The target is aspartate 1-decarboxylase from Gynuella sunshinyii.

Target sequence: MLKAKLHQARVTHSMTDQEGACAIDGNLLDMAGLREYEQVHIYNLESGKRFITYVVRGEEGSNIISVNSADAHKTRVGDRIVICAYGYLKDKDLDGFKPRMLYLNTDNTVSHTSNSIPVKSS

Starting nanobody, numbered sequentially along the chain: EVQLQESGGGLVQAGGSLRLSCAASGSLSSFSQMGWYRQAPGKQREVVAVISSDGSPQYVDSVKGRFTISRDNAKNTVYLQMNSLKPEDTAVYYCNVASRYEPGKSEWGKGTLVTVSS

All structures and binding effects here come from computation, not from measurement.

## Design 1

Problem: What affinity change is expected from S32Y and P103L, relative to the starting binder?

Solution: A predicted decrease. The binder's Ser32 (CDR1) originally rests on target Met15 and hydrogen-bonds to target Asp17, while its Pro103 (CDR3) lies against target Gln18. The variant has no reliable pose, so neither larger side chain can be singled out.

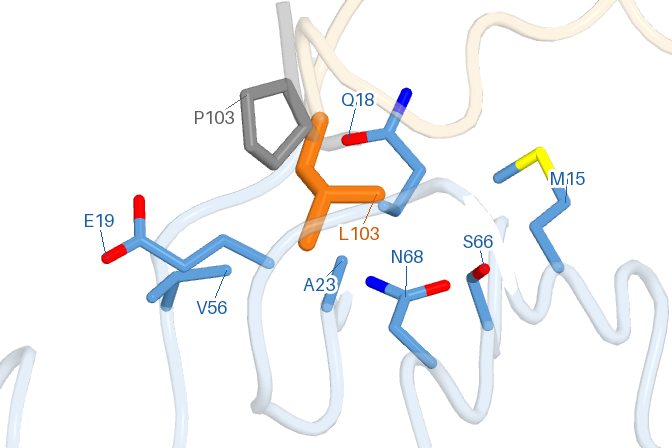
P103L on the earlier pose near target Gln18 and Val56, with the old side chain gray, the new one orange and target residues blue. In every panel, a dashed line is a polar contact in that particular model; the text counts only contacts that most of the models share.

## Design 2

Problem: If Q58N and P103I were made, would predicted binding suffer?

Solution: Yes, it would. The binder's Gln58 (CDR2) lies against target Arg76 and hydrogen-bonds to the target's Val77 backbone. The shorter asparagine may not reach as far, but the model cannot place this variant with confidence.

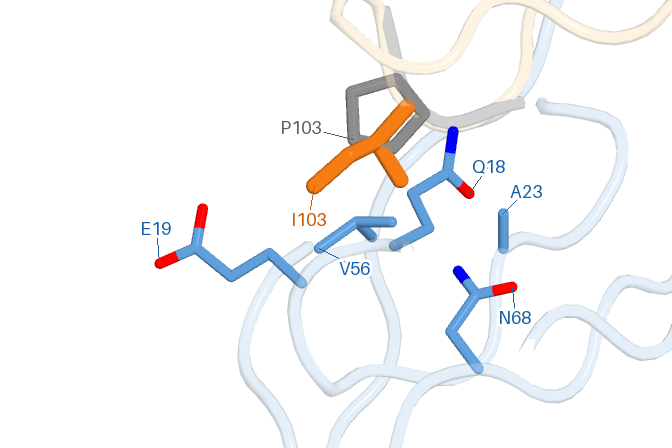
P103I near target Gln18, Val56 and Asn68.

## Design 3

Problem: Indicate whether Q58D with P103I raises, lowers or preserves predicted binding.

Solution: The pair raises it and becomes the running best. The binder's Asp58 trades glutamine's contacts for a salt bridge with target Arg76, and its Ile103 rests on target Gln18 as proline did. Only position 58 differs from Design 2, so the negative charge probably explains aspartate's advantage over the similarly sized asparagine.

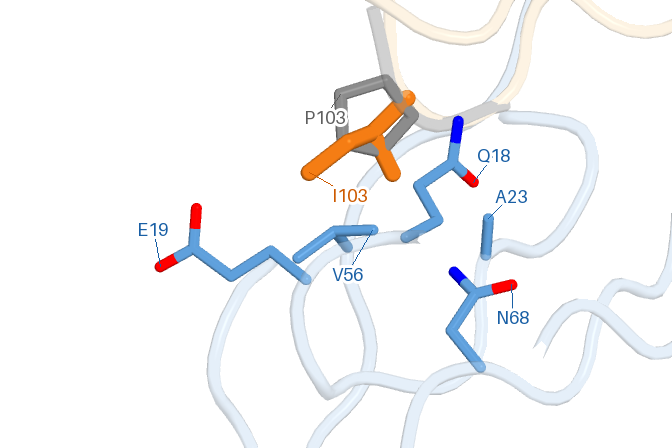
P103I beside target Gln18, Glu19 and Val56.

## Design 4

Problem: Is it correct that Q33D with S106R is predicted to outperform the running best?

Solution: Incorrect; it falls far short, with no dependable pose. The binder's Gln33 (CDR1) hydrogen-bonds to the target backbone at Thr12 and Ser14 and lies against target His13 and Met15. Aspartate is shorter and lacks the amide donor, a plausible cost. Arginine also adds bulk where the binder's Ser106 (CDR3) only grazes target His13 and Glu59.

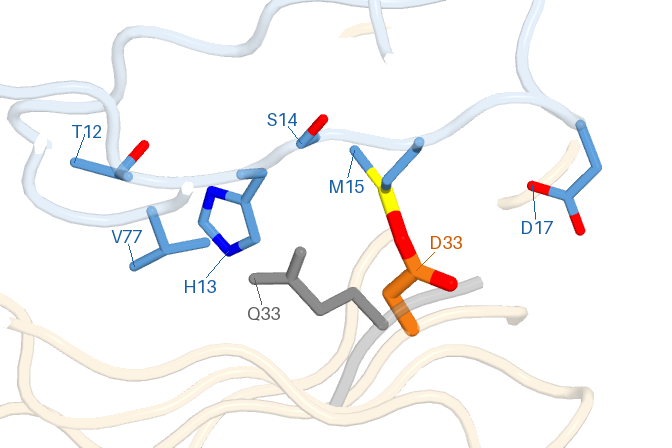
Q33D among target Thr12, His13, Ser14 and Met15.

## Design 5

Problem: Describe the predicted binding consequence of G104L with S106D.

Solution: Decline. It is a steep one, and no trustworthy pose emerges. The binder's Gly104 (CDR3) makes a backbone-to-backbone hydrogen bond with target Glu59. Leucine might crowd that pairing, or the binder's new Asp106 might repel the same glutamate.

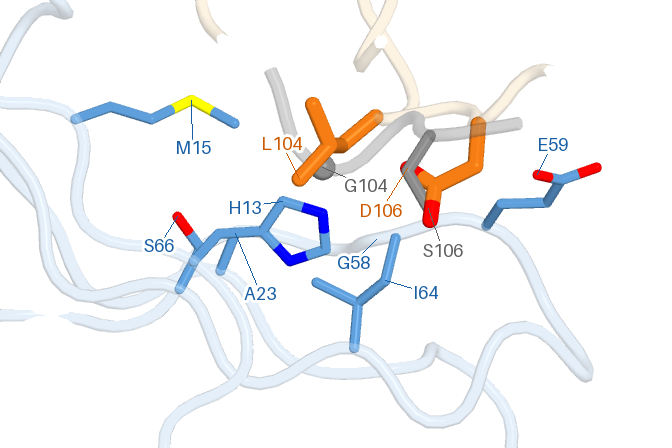
G104L and S106D near target His13, Glu59 and Ile64.

## Design 6

Problem: How do S32D and D58E look for predicted binding?

Solution: Very poor; binding is expected to deteriorate sharply. Aspartate at binder position 32 puts an acid where serine hydrogen-bonded to target Asp17. Glutamate at binder position 58 keeps the charge that pairs with target Arg76 but extends its reach. Repulsion is a reasonable suspect, though the pose is too uncertain to tell.

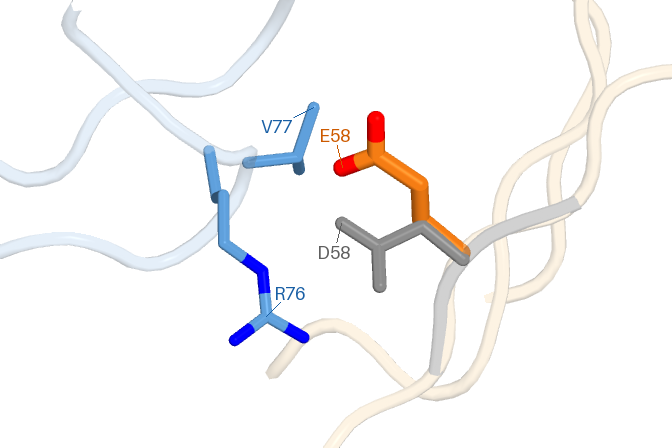
D58E laid onto the earlier pose, beside target Arg76 and Val77.

## Design 7

Problem: What is the expected affinity change for S53Y with Y101R?

Solution: A predicted increase, making this the running best. At binder position 53 (CDR2), serine's hydrogen bond to target Asp17 gives way to a tyrosine lying against that residue. Binder position 101 (CDR3) has no stable contact before or after. The ring may cover more surface, and arginine may suit the target's acidic Asp17 and Glu19 region, but their contributions cannot be separated.

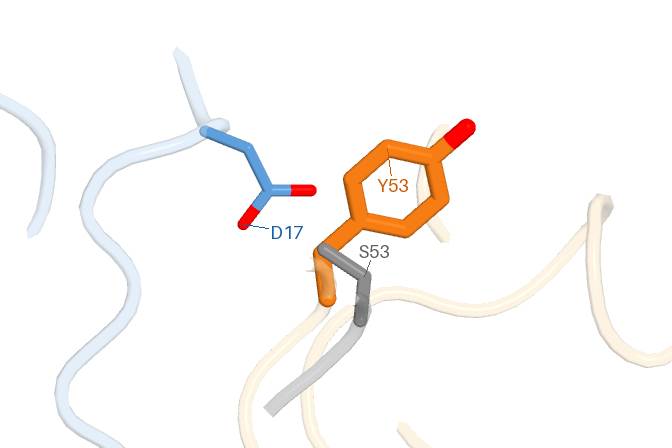
S53Y beside target Asp17.

## Design 8

Problem: If S99N and G104A were made in CDR3, would predicted binding suffer?

Solution: Yes, severely. Binder residues 99 and 104 keep their backbone hydrogen bonds to target Gln18 and Glu59, respectively. The binder's framework Gln44 loses a hydrogen bond to the target's Asp107 backbone, gained in Design 7, but that hardly explains so large a drop.

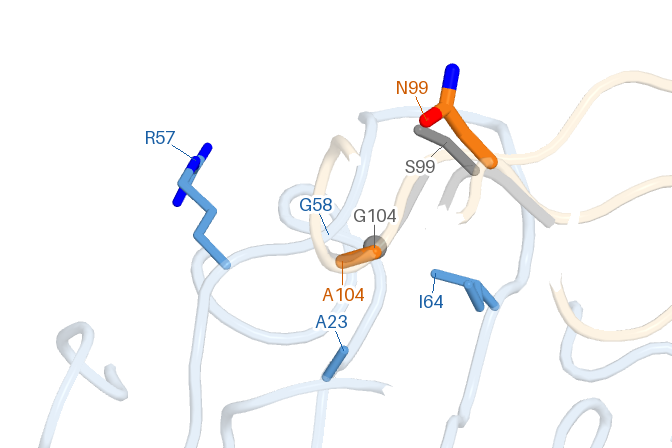
G104A and S99N, with target Ala23, Arg57, Gly58 and Ile64.

## Design 9

Problem: Indicate whether D58Y with Y59R raises, lowers or preserves predicted binding.

Solution: The pair lowers it. The binder's Tyr58 leans on target Arg76 but cannot form aspartate's salt bridge. Next door in CDR2, Arg59 loses the backbone hydrogen bond that tyrosine made to that same target arginine. The binder's Glu107 also approaches the like-charged target Glu59. Any of these could contribute.

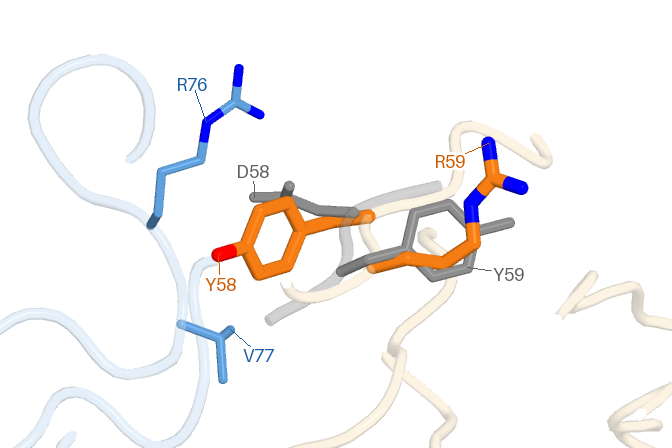
D58Y and Y59R near target Arg76 and Val77.

## Design 10

Problem: Is it correct that Y53E with S106I is predicted to outperform the running best?

Solution: Incorrect; it underperforms by a wide margin. The binder's Glu53 replaces ring packing with a negative charge beside target Asp17, which probably repels it. The binder's Ile106 touches more than serine did, settling against target His13, Ser62 and Ile64, but added contact need not be favorable.

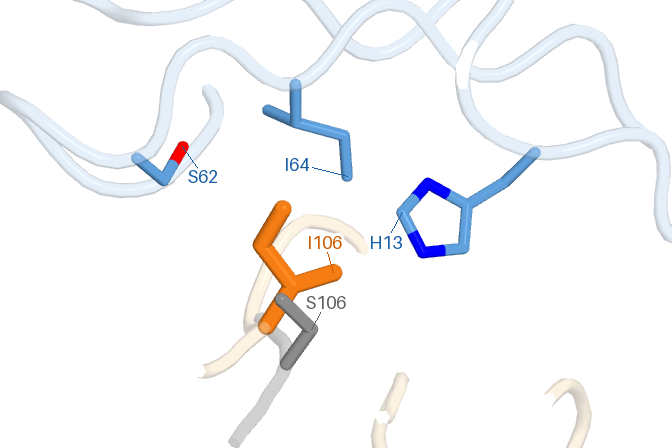
S106I against target His13, Ser62 and Ile64.

## Design 11

Problem: Describe the predicted binding consequence of S32I with V50F.

Solution: Decline. The loss is large and the pose unresolved. Isoleucine at binder position 32 lacks a hydroxyl to offer target Asp17. The binder's Val50 (CDR2) already sits against target Val77, so phenylalanine may overfill that hydrophobic contact.

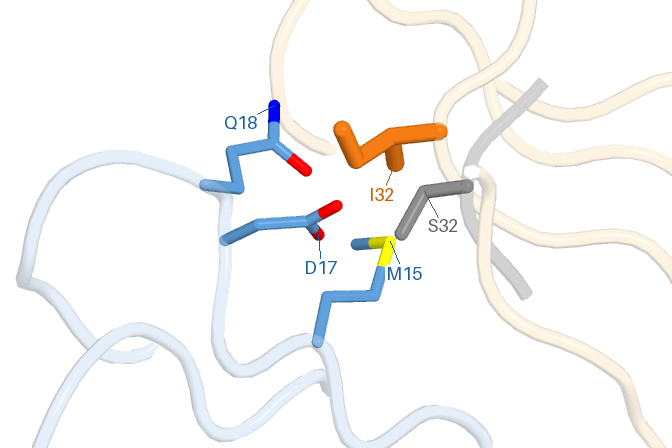
S32I near target Met15, Asp17 and Gln18.

## Design 12

Problem: How do L28I and Y53E look for predicted binding?

Solution: Poor; the model has binding deteriorate. Binder position 28 (CDR1) makes no lasting target contact with either side chain, while the binder's Glu53 again faces target Asp17. Sharing this substitution with Design 10 strengthens the case for charge repulsion, and the milder loss here suggests that S106I was no help there.

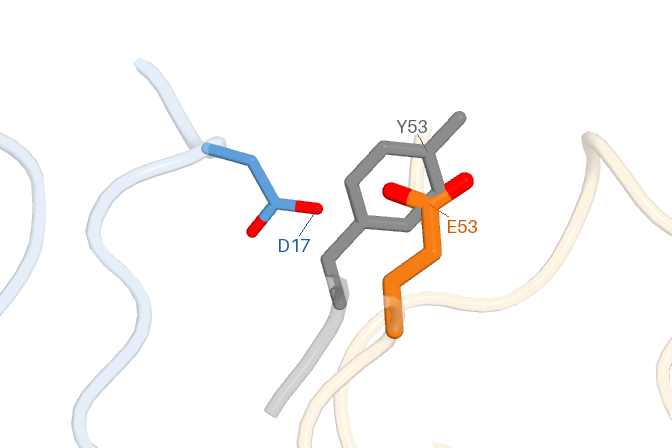
Y53E beside target Asp17.

## Design 13

Problem: What is the expected affinity change for S32H with G104L?

Solution: A large predicted decrease, with no credible pose. Histidine can hydrogen-bond, but may be too bulky for the binder's Ser32 site at target Met15 and Asp17. Leucine at binder position 104 may disturb the backbone pairing with target Glu59, as suspected in Design 5.

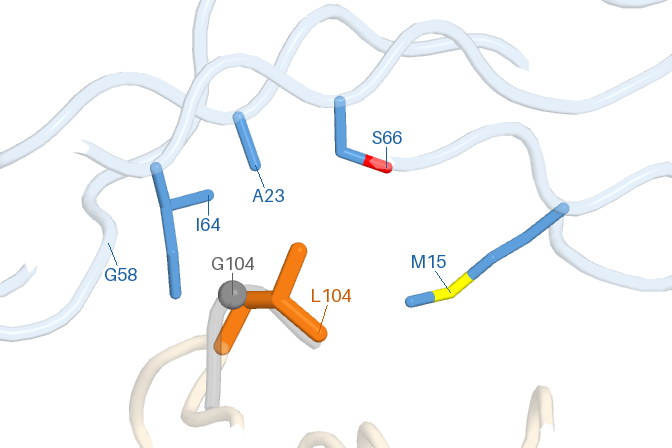
G104L near target Ala23, Gly58 and Ile64.

## Design 14

Problem: If R100Y and I103H were made, would predicted binding suffer?

Solution: Yes, greatly. In the running best, the binder's Arg100 (CDR3) forms a salt bridge with target Asp17, and its Ile103 rests on target Glu19. Tyrosine removes the positive charge, and histidine puts a polar ring in place of a hydrocarbon. With no firm pose, either could be responsible.

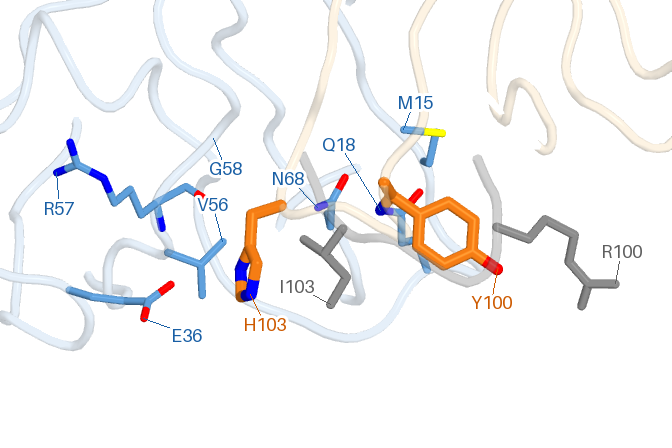
I103H and R100Y, with target Met15, Gln18, Val56 and Arg57.

## Design 15

Problem: Indicate whether S32G with I103Y raises, lowers or preserves predicted binding.

Solution: The pair lowers it. The binder's Tyr103 lies on target Gln18 and Val56 and hydrogen-bonds to the target's Glu19 backbone. However, the binder's Gly32 gives up the bond to target Asp17 and only brushes target Met15. Binder Gln33 and Tyr53 also lose their packing on those residues, suggesting that serine helps seat its neighbors.

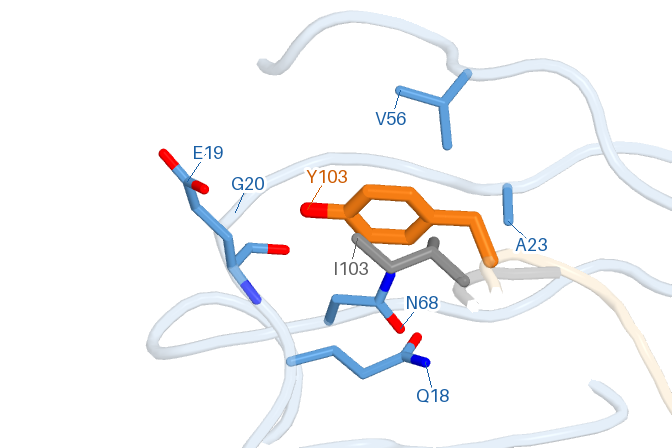
I103Y among target Gln18, Glu19 and Val56.

## Design 16

Problem: Is it correct that S99V with G104T is predicted to outperform the running best?

Solution: Correct; it does, and takes its place. The binder's Val99 and Thr104 retain their backbone hydrogen bonds to target Gln18 and Glu59, and threonine adds packing on target Arg57. Binder Arg101 now bonds through its backbone to target Gln18, and binder Ile103 reaches target Val56, although binder Tyr59 loses its bond to target Arg76.

Both new residues are beta-branched and favor an extended backbone, which may steady CDR3. That could explain why this pair gains while the variants with alanine or leucine at 104 do not, though neither substitution is tested alone.

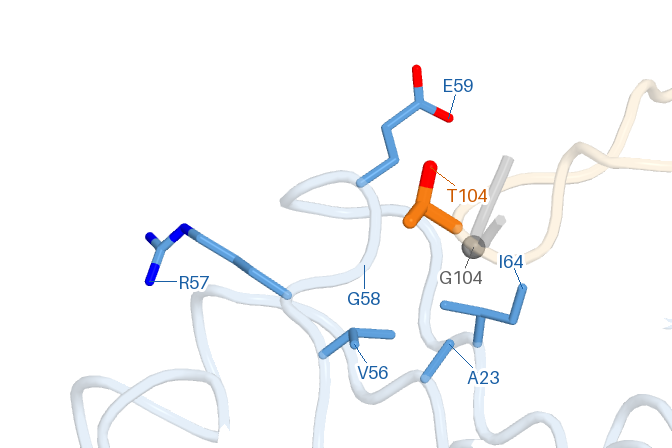
G104T near target Arg57, Gly58 and Glu59.

## Design 17

Problem: Describe the predicted binding consequence of D58Y with K105Q.

Solution: Decline. The fall is substantial. The binder's Tyr58 packs against target Arg76 and Val77 and hydrogen-bonds to the latter's backbone, but forfeits the salt bridge. In CDR3, Lys105 lay against target Glu59, whereas glutamine scarcely reaches it, and the binder's Glu107 moves near that target acid. Losing charge complementarity at both sites is a likely cause.

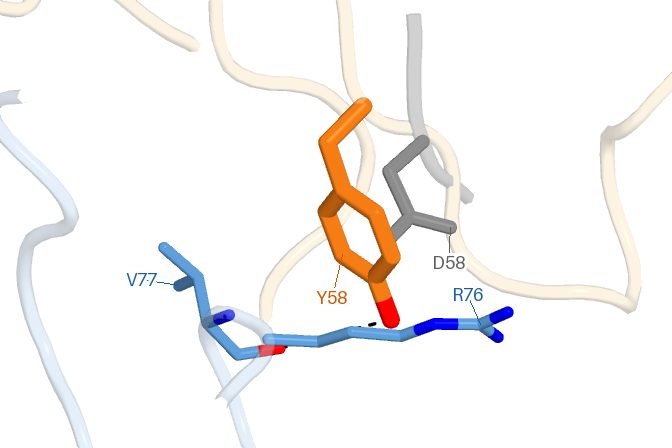
D58Y beside target Arg76 and Val77.

## Design 18

Problem: How do S32N and A98V look for predicted binding?

Solution: Very poor; expected binding drops steeply, and no convincing pose is found. The binder's Ser32 and Ala98 (CDR3) both sit against target Met15, with serine also contacting target Asp17 and Gln18. Enlarging both may crowd the methionine.

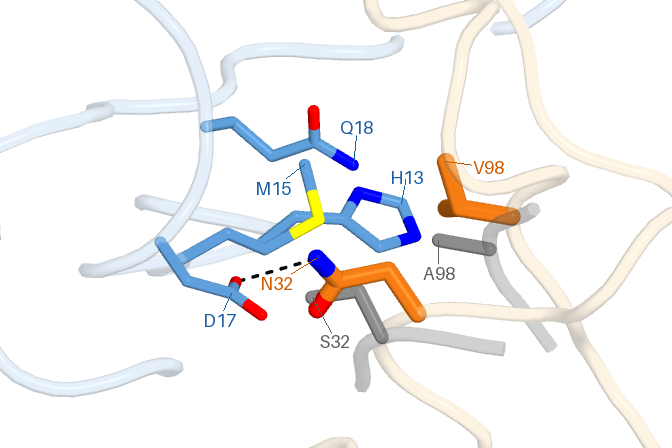
S32N and A98V around target His13, Met15, Asp17 and Gln18.

## Design 19

Problem: What is the expected affinity change for N96S with E102Y in CDR3?

Solution: A large predicted decrease. The binder's Asn96 hydrogen-bonds to target His13, which serine may be too short to reach. Its Glu102 only skims target Gln18, so tyrosine displaces little direct contact. Without a reliable pose, the cause stays open.

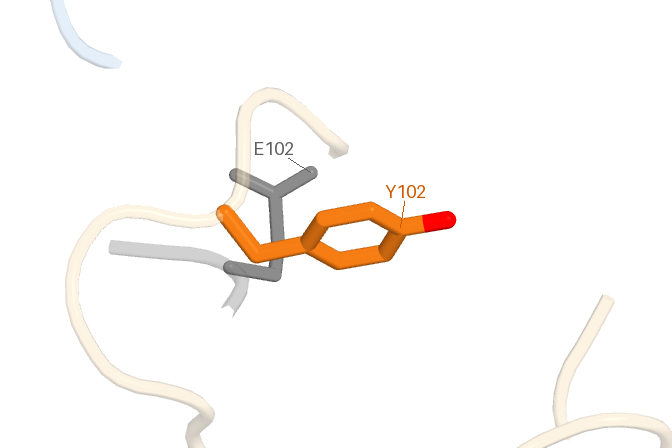
E102Y laid onto the earlier pose, with no target residue close enough to be drawn.

## What the predictions favor

Design 16 is the best overall, carrying S53Y, Q58D, S99V, Y101R, P103I and G104T. It is predicted to bind far better than the starting nanobody, with moderate confidence in the modelled interface.

Final sequence: EVQLQESGGGLVQAGGSLRLSCAASGSLSSFSQMGWYRQAPGKQREVVAVISYDGSPDYVDSVKGRFTISRDNAKNTVYLQMNSLKPEDTAVYYCNVAVRREITKSEWGKGTLVTVSS

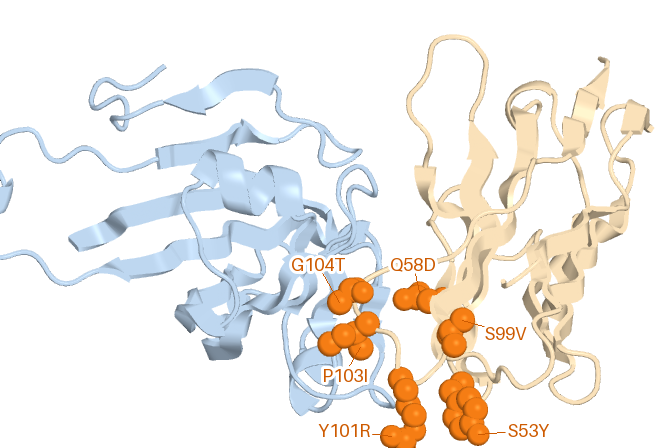
The final complex, with the target pale blue, the binder pale orange and side chains that differ from the start as orange spheres.

The predictions favor complementary charges: binder Asp58 facing target Arg76, Arg100 facing target Asp17, and Lys105 beside target Glu59. Aspartate at 58 has the most direct support, since other preferences rest on paired substitutions or modelled contacts.

Along target residues 12 to 18, they favor small side chains at binder positions 32 (serine) and 98 (alanine), hydrogen-bonding amides at 33 and 96, and tyrosine at 53. In CDR3, beta-branched Val99, Ile103 and Thr104 accompany backbone bonds to target Gln18 and Glu59 and packing on target Val56 and Arg57. Binder Val47 and Val50 provide compact hydrophobic contact with target Val77, while framework Tyr37 and Gln44 hydrogen-bond to target Thr12 and Thr106.

The predictions disfavor acids near target Asp17, leucine at binder position 104, and giving up the complementary charges. Every variant that replaces the binder's Ser32 or Ser106 also fares worse, so both are best left alone.